Scientist: The target is an HTH LytTR-type domain-containing protein from Bacillota.

Target sequence: MKFKLIIDKTQEETVVATVHGRSRLTDELELLVQQHDGSDRVAAHTEDGMRMLPFSDIECVTVLDGKTYAITRSGDRCRLKLRLYELEAMLPASFIRINKSALANEAHLERFTASFNGAVDAVFRSGYREYVSRRCFAEIKRRYDNL

Starting minibinder: DAVRKRRLMGNVAYEAEFAAIASRIIQRELNAGDEEERRRLYEEYKRIRKSYDEDIARFSAKVAAQ

Folding the sequences together gives this model.
């Protein structure tokens, strides 16, 4: 299969796949186009392939070693091939920043808890934990004080 | 949804108070002159942690009952 990219600002943006039949590849291409159109979901990659992950099923988005992951409501980790700032622009308002590398879905937060060293963790319904920076915790507290 | 937010608001307030107290205990522990003082300070930390956990649980139960 050949790949061809044509950049033309005068045309409507399209993706055209010429193939001999439906396959895992054509399903993945269709899902990527849906994700780009700003739906309520994002393409998530696992060992079994790609699936569309609803934003409502995401507990936390986090970056590890330069790669962006979603933690799902079941506690599973899926790869997102988007940068954190791109996700921040498309995710609903329930997603709040909790450190420079992570966004928490407030709808899935169970609690915050401070450890012995005074650091704060966000604890999600799945039991997943993510660090909360002092700056972000202060901003969250300020936001809640203004409710 | 409103219940969840009220519960989180209370949790944040309690944890902020606890974090300030914990920071003071940790500073005293770092400056302790012997092992017995360090052990006593850690036990004080554990007692206060438990007290805040109980307060948070009581608050959460009150919110859920409304």
């Amino acid at each position: 299969m050949k790949f061809k990219l044509i950049i033309d600002k005068t045309q409507e943006e399209t993706v055209v796949a010429t193939v001999h039949g439906r396959s895992r590849l054509t399903d993945e291409l269709e899902l990527l186009v849906q994700q780009h159109d700003g739906s309520d979901r994002v393409a998530a990659h696992t060992e079994d392939g790609m699936r569309m992950l609803p934003f409502s099923d995401i507990e936390c988005v986090t970056v590890l070693d330069g790669k962006t992951y979603a933690i799902t409501r079941s506690g599973d980790r899926c790869r997102l091939k988007l940068r954190l700032y791109e996700l921040e622009a498309m995710l609903p308002a329930s997603f709040i920043r909790i450190n420079k590398s992570a966004l928490a879905n407030e709808a899935h937060l169970e609690r915050f808890t401070a450890s012995f060293n005074g650091a704060v963790d966000a604890v999600f319904r799945s039991g997943y934990r993510e660090y909360v920076s002092r700056r972000c915790f202060a901003e969250i507290k300020r936001r809640y004080d203004n409710l | 949804d409103a219940v969840r937010k009220r519960r989180l608001m209370g949790n944040v307030a309690y944890e902020a108070e606890f974090a300030a107290i914990a920071s003071r205990i940790i500073q005293r522990e770092l400056n302790a002159g012997d092992e017995e003082e360090r052990r006593r300070l850690y036990e004080e930390y554990k007692r206060i942690r438990k007290s805040y956990d109980e307060d948070i649980a009581r608050f959460s139960a009150k919110v859920a009952a409304q």

All structures and binding effects here are computed, not measured.

In the binder's first helix, Ala16 rests against target Lys141. What does A16K do?

Colleague: Predicted affinity is far lower than for the starting design, our reference, and no reliable pose emerges. A long, positive side chain probably crowds and repels the target's lysine.

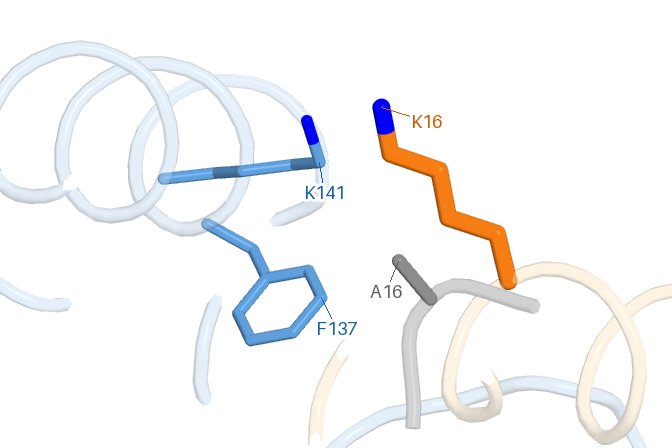
A16K overlaid on the reference pose, with the old side chain gray, the new one orange, and target Phe137 and Lys141 blue. Throughout, dashed lines are the polar contacts of just the one model drawn; the text goes by what most predictions agree on, which may be fewer bonds.

Scientist: On the same helix, Leu8 touches target Leu109, Phe112 and Tyr144. How about L8F?

Colleague: Predicted affinity decreases, and the binder's placement becomes uncertain. The rigid ring may fit this hydrophobic patch less well than leucine.

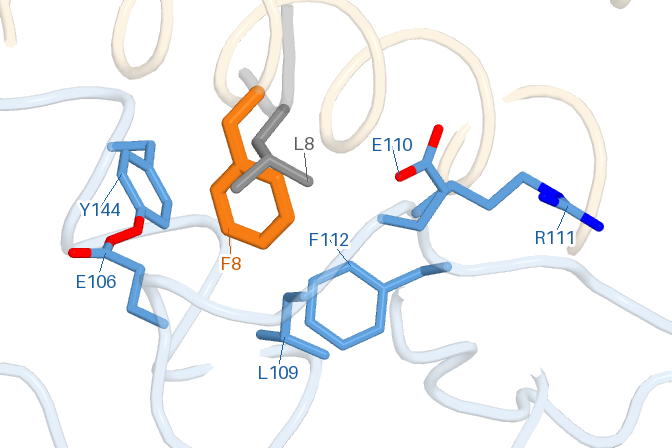
L8F beside target Leu109, Phe112 and Tyr144.

Scientist: One turn along, Val12 meets target Phe112, Phe137, Lys141 and Tyr144. What happens with V12F?

Colleague: The modelled interface improves greatly, and this variant becomes the reference. The ring gives up target Tyr144 but adds Val120, Val132 and Ile140, apparently filling a hydrophobic pocket more deeply. The pose shifts, costing some contacts, including binder Lys5's salt bridge to target Glu106.

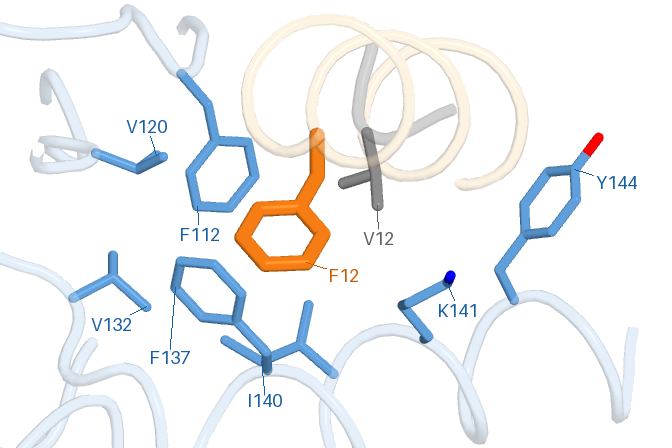
V12F among target Phe112, Val120, Val132, Phe137 and Ile140.

Scientist: Near the binder's N-terminus, Arg6 only grazes target Leu147. And R6L?

Colleague: It is predicted to destabilize the complex severely, leaving no dependable pose. That faint contact doesn't explain so large an effect.

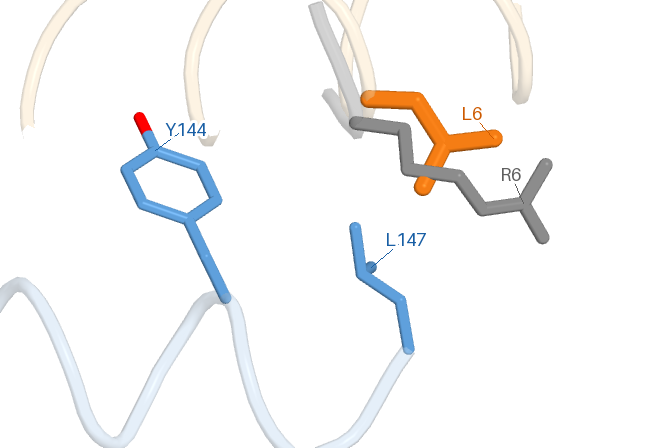
R6L near target Tyr144 and Leu147.

Scientist: Midway along the first helix, Glu15 touches target Phe112 and Thr113 and hydrogen-bonds to the backbone of Ala114. What about E15H?

Colleague: Predicted affinity decreases sharply, and the binder finds no clear position. Histidine probably cannot reproduce the carboxylate's hydrogen bond, and its ring may fit poorly.

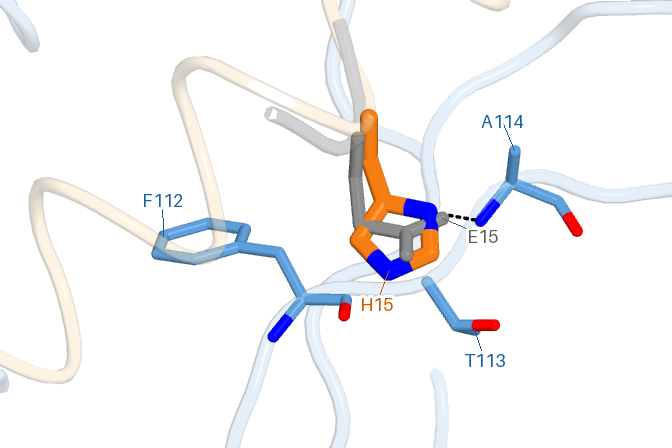
E15H beside target Phe112, Thr113 and Ala114.

Scientist: Glu29, late in that helix, has no consistent target contact in the reference. Does E29V matter?

Colleague: Predicted affinity is much lower, with no trustworthy pose. The contacts offer no explanation, though valine's low helix propensity might contribute.

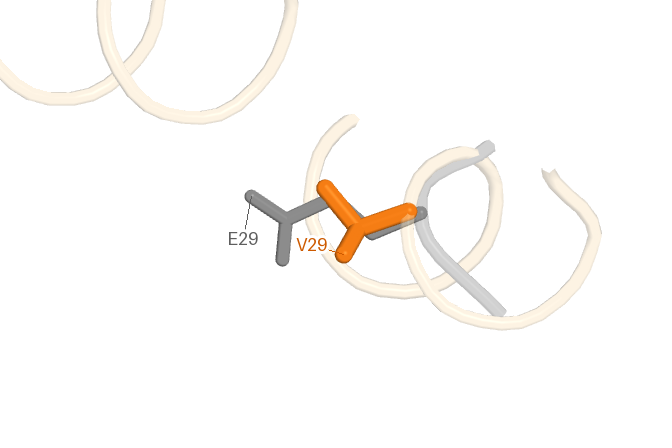
E29V overlaid on the reference pose, with no target residue close enough to draw.

Scientist: A turn earlier, binder Ile26 just brushes target Phe116. What comes of I26S?

Colleague: Predicted affinity increases, so the reference now carries both V12F and I26S. Binder Ser26, Ala22, Ile25 and Glu29 all settle against target Phe116, although binder Phe12 loses target Val120 and binder Phe18 loses target Ala114. A smaller side chain plausibly lets the helix approach this target loop.

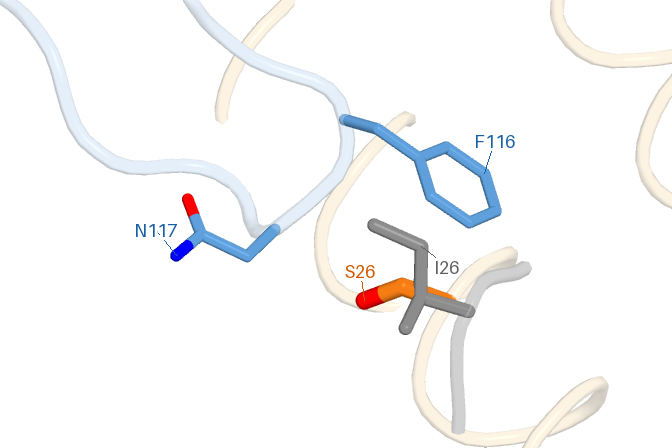
I26S next to target Phe116 and Asn117.

Scientist: Binder Phe12 now contacts target Phe112, Phe137, Ile140 and Lys141. What if it reverts, with F12V?

Colleague: The modelled interface deteriorates. Valine trades target Ile140 for Tyr144, and binder Lys5 regains its salt bridge. Filling the pocket seems to be worth more than that peripheral charge pair.

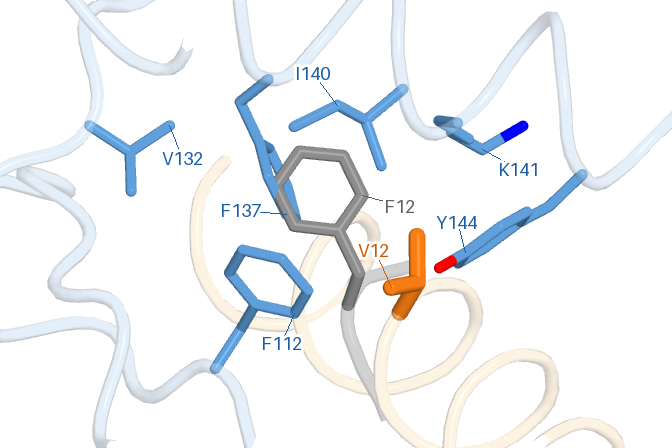
F12V among target Phe112, Phe137, Ile140 and Tyr144.

Scientist: On the binder's second helix, Tyr45 leans on target Phe116. How does Y45Q fare?

Colleague: Predicted affinity is about the same, so the reference stays. Glutamine keeps the contact and hydrogen-bonds to that residue's backbone. Target Phe116 gains binder Phe18 and Lys46 but loses Ile25, Ser26 and Glu29, changes that may cancel out.

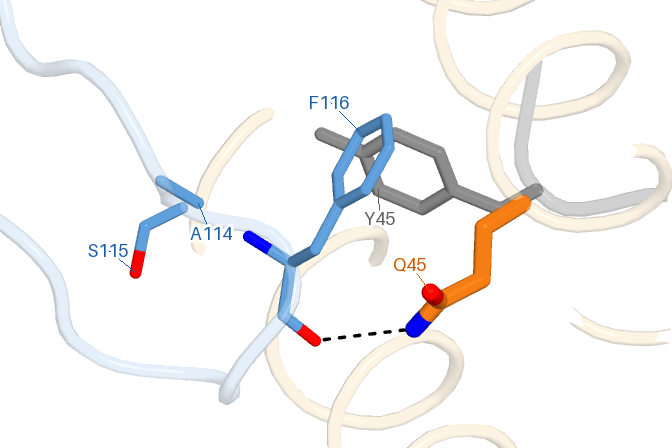
Y45Q beside target Ala114, Ser115 and Phe116.

Scientist: Back on the first helix, Ala19 lies against target Gly118. What does A19N give?

Colleague: A large decrease in predicted affinity, with no convincing binding arrangement. Packing against glycine brings the target backbone close, probably leaving too little room for asparagine.

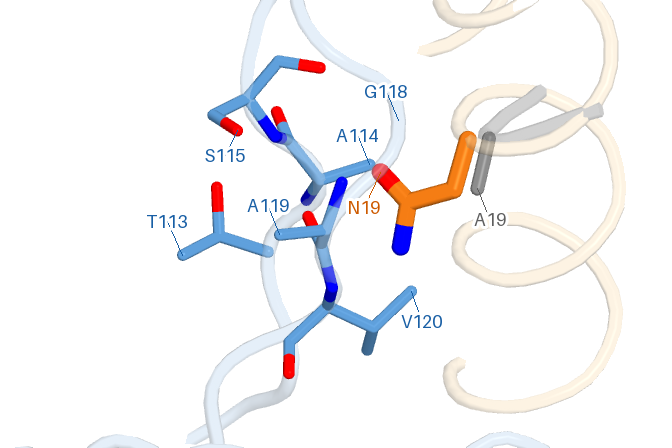
A19N overlaid on the reference pose near target Ala114, Gly118 and Val120.

Scientist: Suppose binder Tyr45, against target Phe116, becomes aliphatic through Y45I?

Colleague: Predicted affinity hardly moves, and the reference keeps tyrosine. Isoleucine also touches target Phe116, which again gains binder Phe18 and loses Ile25, Ser26 and Glu29. An aromatic ring appears dispensable here.

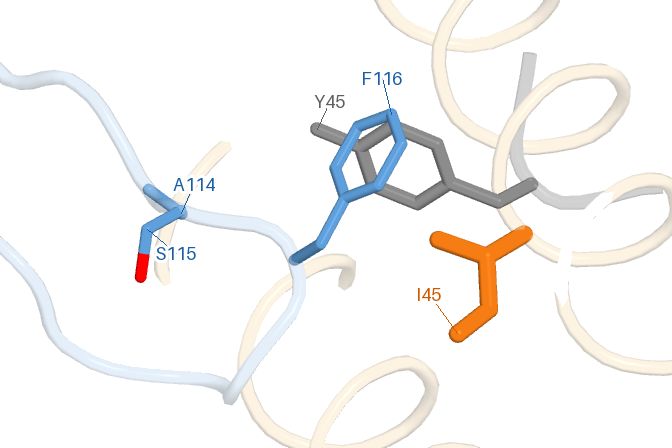
Y45I beside target Ala114, Ser115 and Phe116.

Scientist: Ser23 in the first helix skims target Phe116, Asn117, Gly118 and Arg134. What about S23M?

Colleague: The mutation leaves predicted affinity essentially unchanged and isn't carried forward. Methionine makes only glancing contact with the same target loop, so its extra hydrophobic surface probably goes unused.

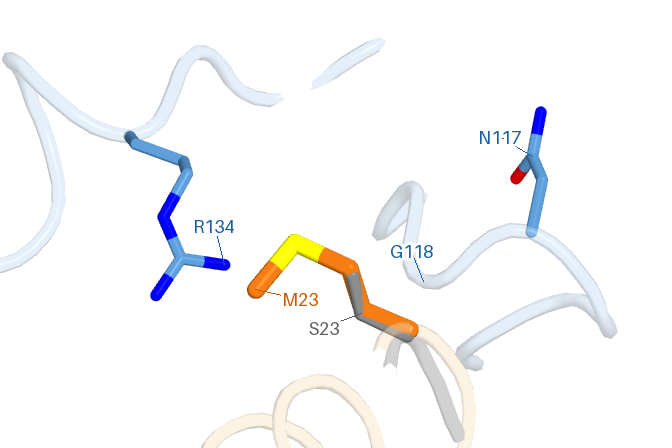
S23M near target Asn117, Gly118 and Arg134.

Scientist: In the current reference, binder Leu8 sits against target Leu109. What is the effect of L8R?

Colleague: This is predicted to destabilize the complex greatly, and the pose is unresolved. Together with L8F, it suggests that the site favors a moderately sized aliphatic group over bulk or charge.

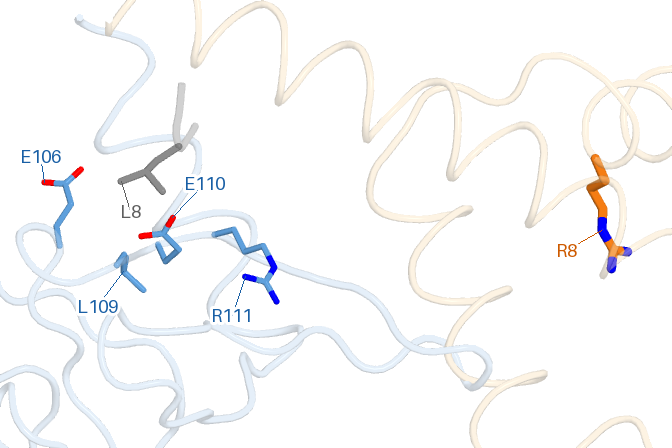
L8R overlaid on the reference pose near target Glu106, Leu109 and Arg111.

Scientist: Early in the first helix, Arg4 hydrogen-bonds to the backbone of target Glu106 but lies near the positive charge of target Arg125. And R4V?

Colleague: There is no appreciable change in predicted affinity, and the reference stands. Valine makes no lasting target contact. Relief from charge repulsion may offset the lost hydrogen bond.

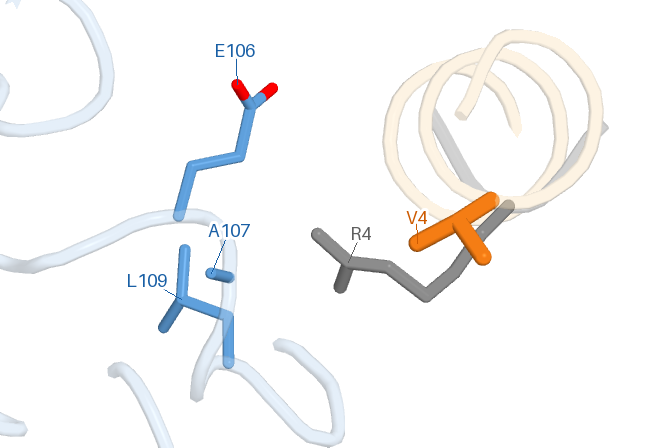
R4V near target Glu106, Ala107 and Leu109.

Scientist: Binder Glu15 still touches target Phe112 and Thr113 and bonds to the Ala114 backbone. How does E15V compare?

Colleague: Predicted affinity is lower. Valine retains the packing and adds target Val120, but cannot form the hydrogen bond. Since histidine also falls short, that bond probably matters.

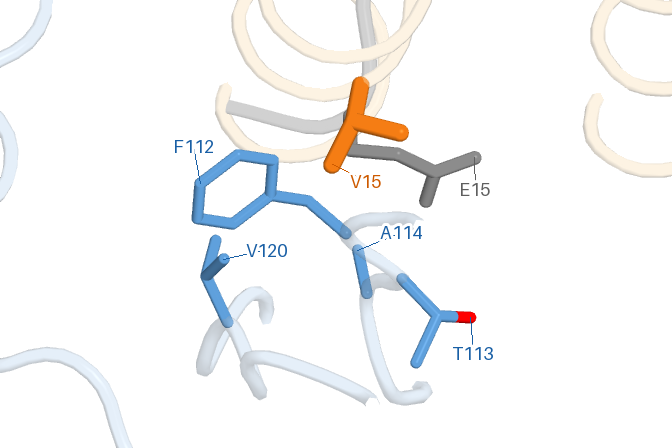
E15V among target Phe112, Thr113, Ala114 and Val120.

Scientist: Binder Ser26 nestles against target Phe116. What happens with S26E?

Colleague: The modelled interface deteriorates. Glutamate reaches target Phe116 and Asn117, but binder Ala22 and Ile25 lose their hold on that phenylalanine. The longer side chain may prop the helix away from the loop.

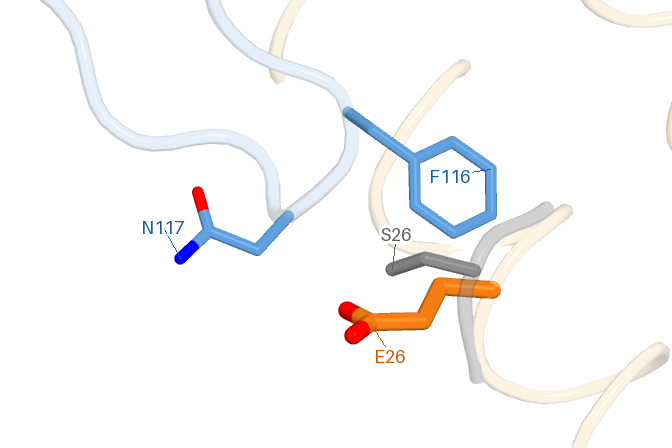
S26E next to target Phe116 and Asn117.

Scientist: And a hydrophobic replacement at that same contact, S26L?

Colleague: Predicted affinity decreases here too. Leucine touches target Asn117 instead, while binder Ile25 and Glu29 part from target Phe116. Isoleucine, glutamate and leucine all trail serine, which points to size more than polarity.

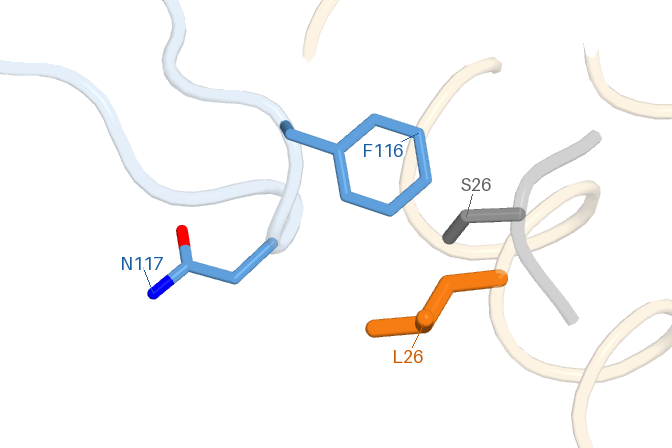
S26L next to target Phe116 and Asn117.

Scientist: Where binder Ala19 meets target Gly118, what does A19T do?

Colleague: Threonine is predicted to destabilize the complex. It still touches target Gly118, but contacts rearrange: binder Leu8 gains target Arg111 and Phe112, while binder Asn11 and Ala22 lose packing against target Phe112 and Phe116, respectively. As with asparagine, added bulk probably disturbs a close fit.

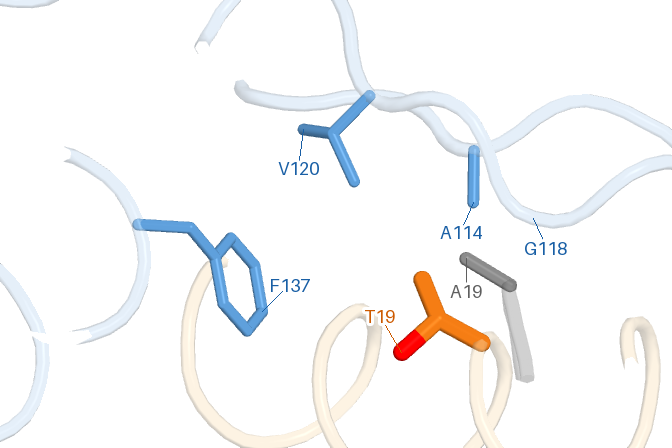
A19T near target Ala114, Gly118, Val120 and Phe137.

Scientist: Met9, in the first helix, lies against target Tyr144. What about M9Q?

Colleague: Predicted affinity is far lower, and the binder cannot be placed reliably. Glutamine has a similar length, so the likely cause is swapping a hydrophobic thioether for a polar amide beside the aromatic ring.

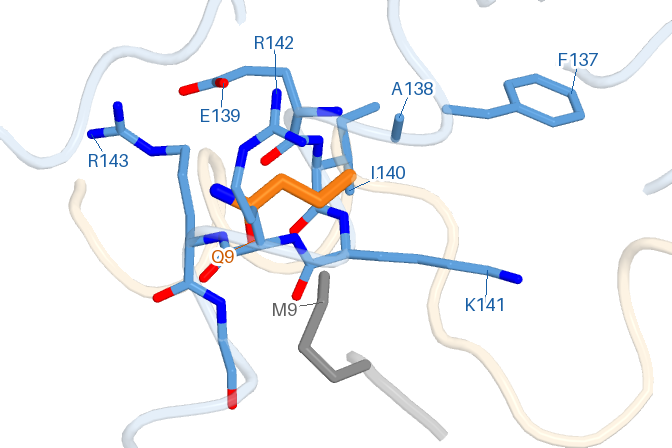
M9Q overlaid on the reference pose near target Ile140, Lys141 and Tyr144.

Scientist: Which design is best overall?

Colleague: The variant carrying V12F and I26S, with far higher predicted affinity than the start and a confidently modelled interface.

Its sequence: DAVRKRRLMGNFAYEAEFAAIASRISQRELNAGDEEERRRLYEEYKRIRKSYDEDIARFSAKVAAQ

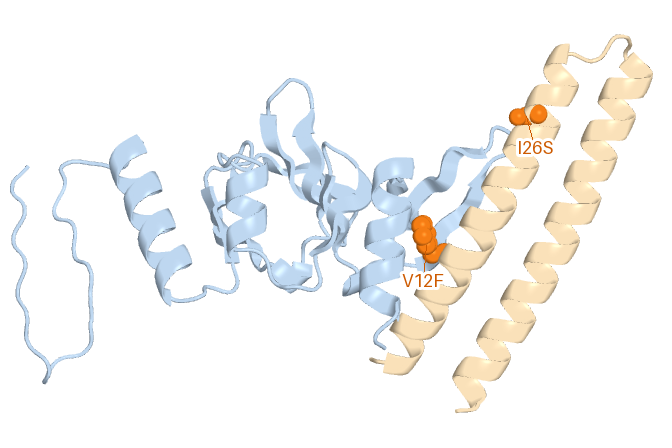
The whole final complex, with the target pale blue, the binder pale orange, and the V12F and I26S side chains as orange spheres.

Scientist: So what does this target want from a binder?

Colleague: The predictions favor a long helix with a large hydrophobic side chain at position 12, where phenylalanine fits among target Phe112, Phe137 and Ile140. Beside it, they favor binder Leu8 against target Leu109 and binder Met9 against target Tyr144. Binder Glu15 supplies a hydrogen bond to the target backbone, as do binder Arg7 and Asn11, though no variant tests those two.

Elsewhere, small side chains are preferred: alanine at binder positions 16 and 19, and serine at 26, which seems to let its neighbors gather around target Phe116. Binder positions 4, 23 and 45 tolerate the replacements tried.

The predictions argue against added bulk at binder positions 16, 19 and 26, a ring or positive charge at 8, a polar amide at 9, and losing the carboxylate at 15. They also favor keeping binder Arg6 and Glu29, whose replacement sharply lowers predicted affinity even from a reference in which they scarcely meet the target.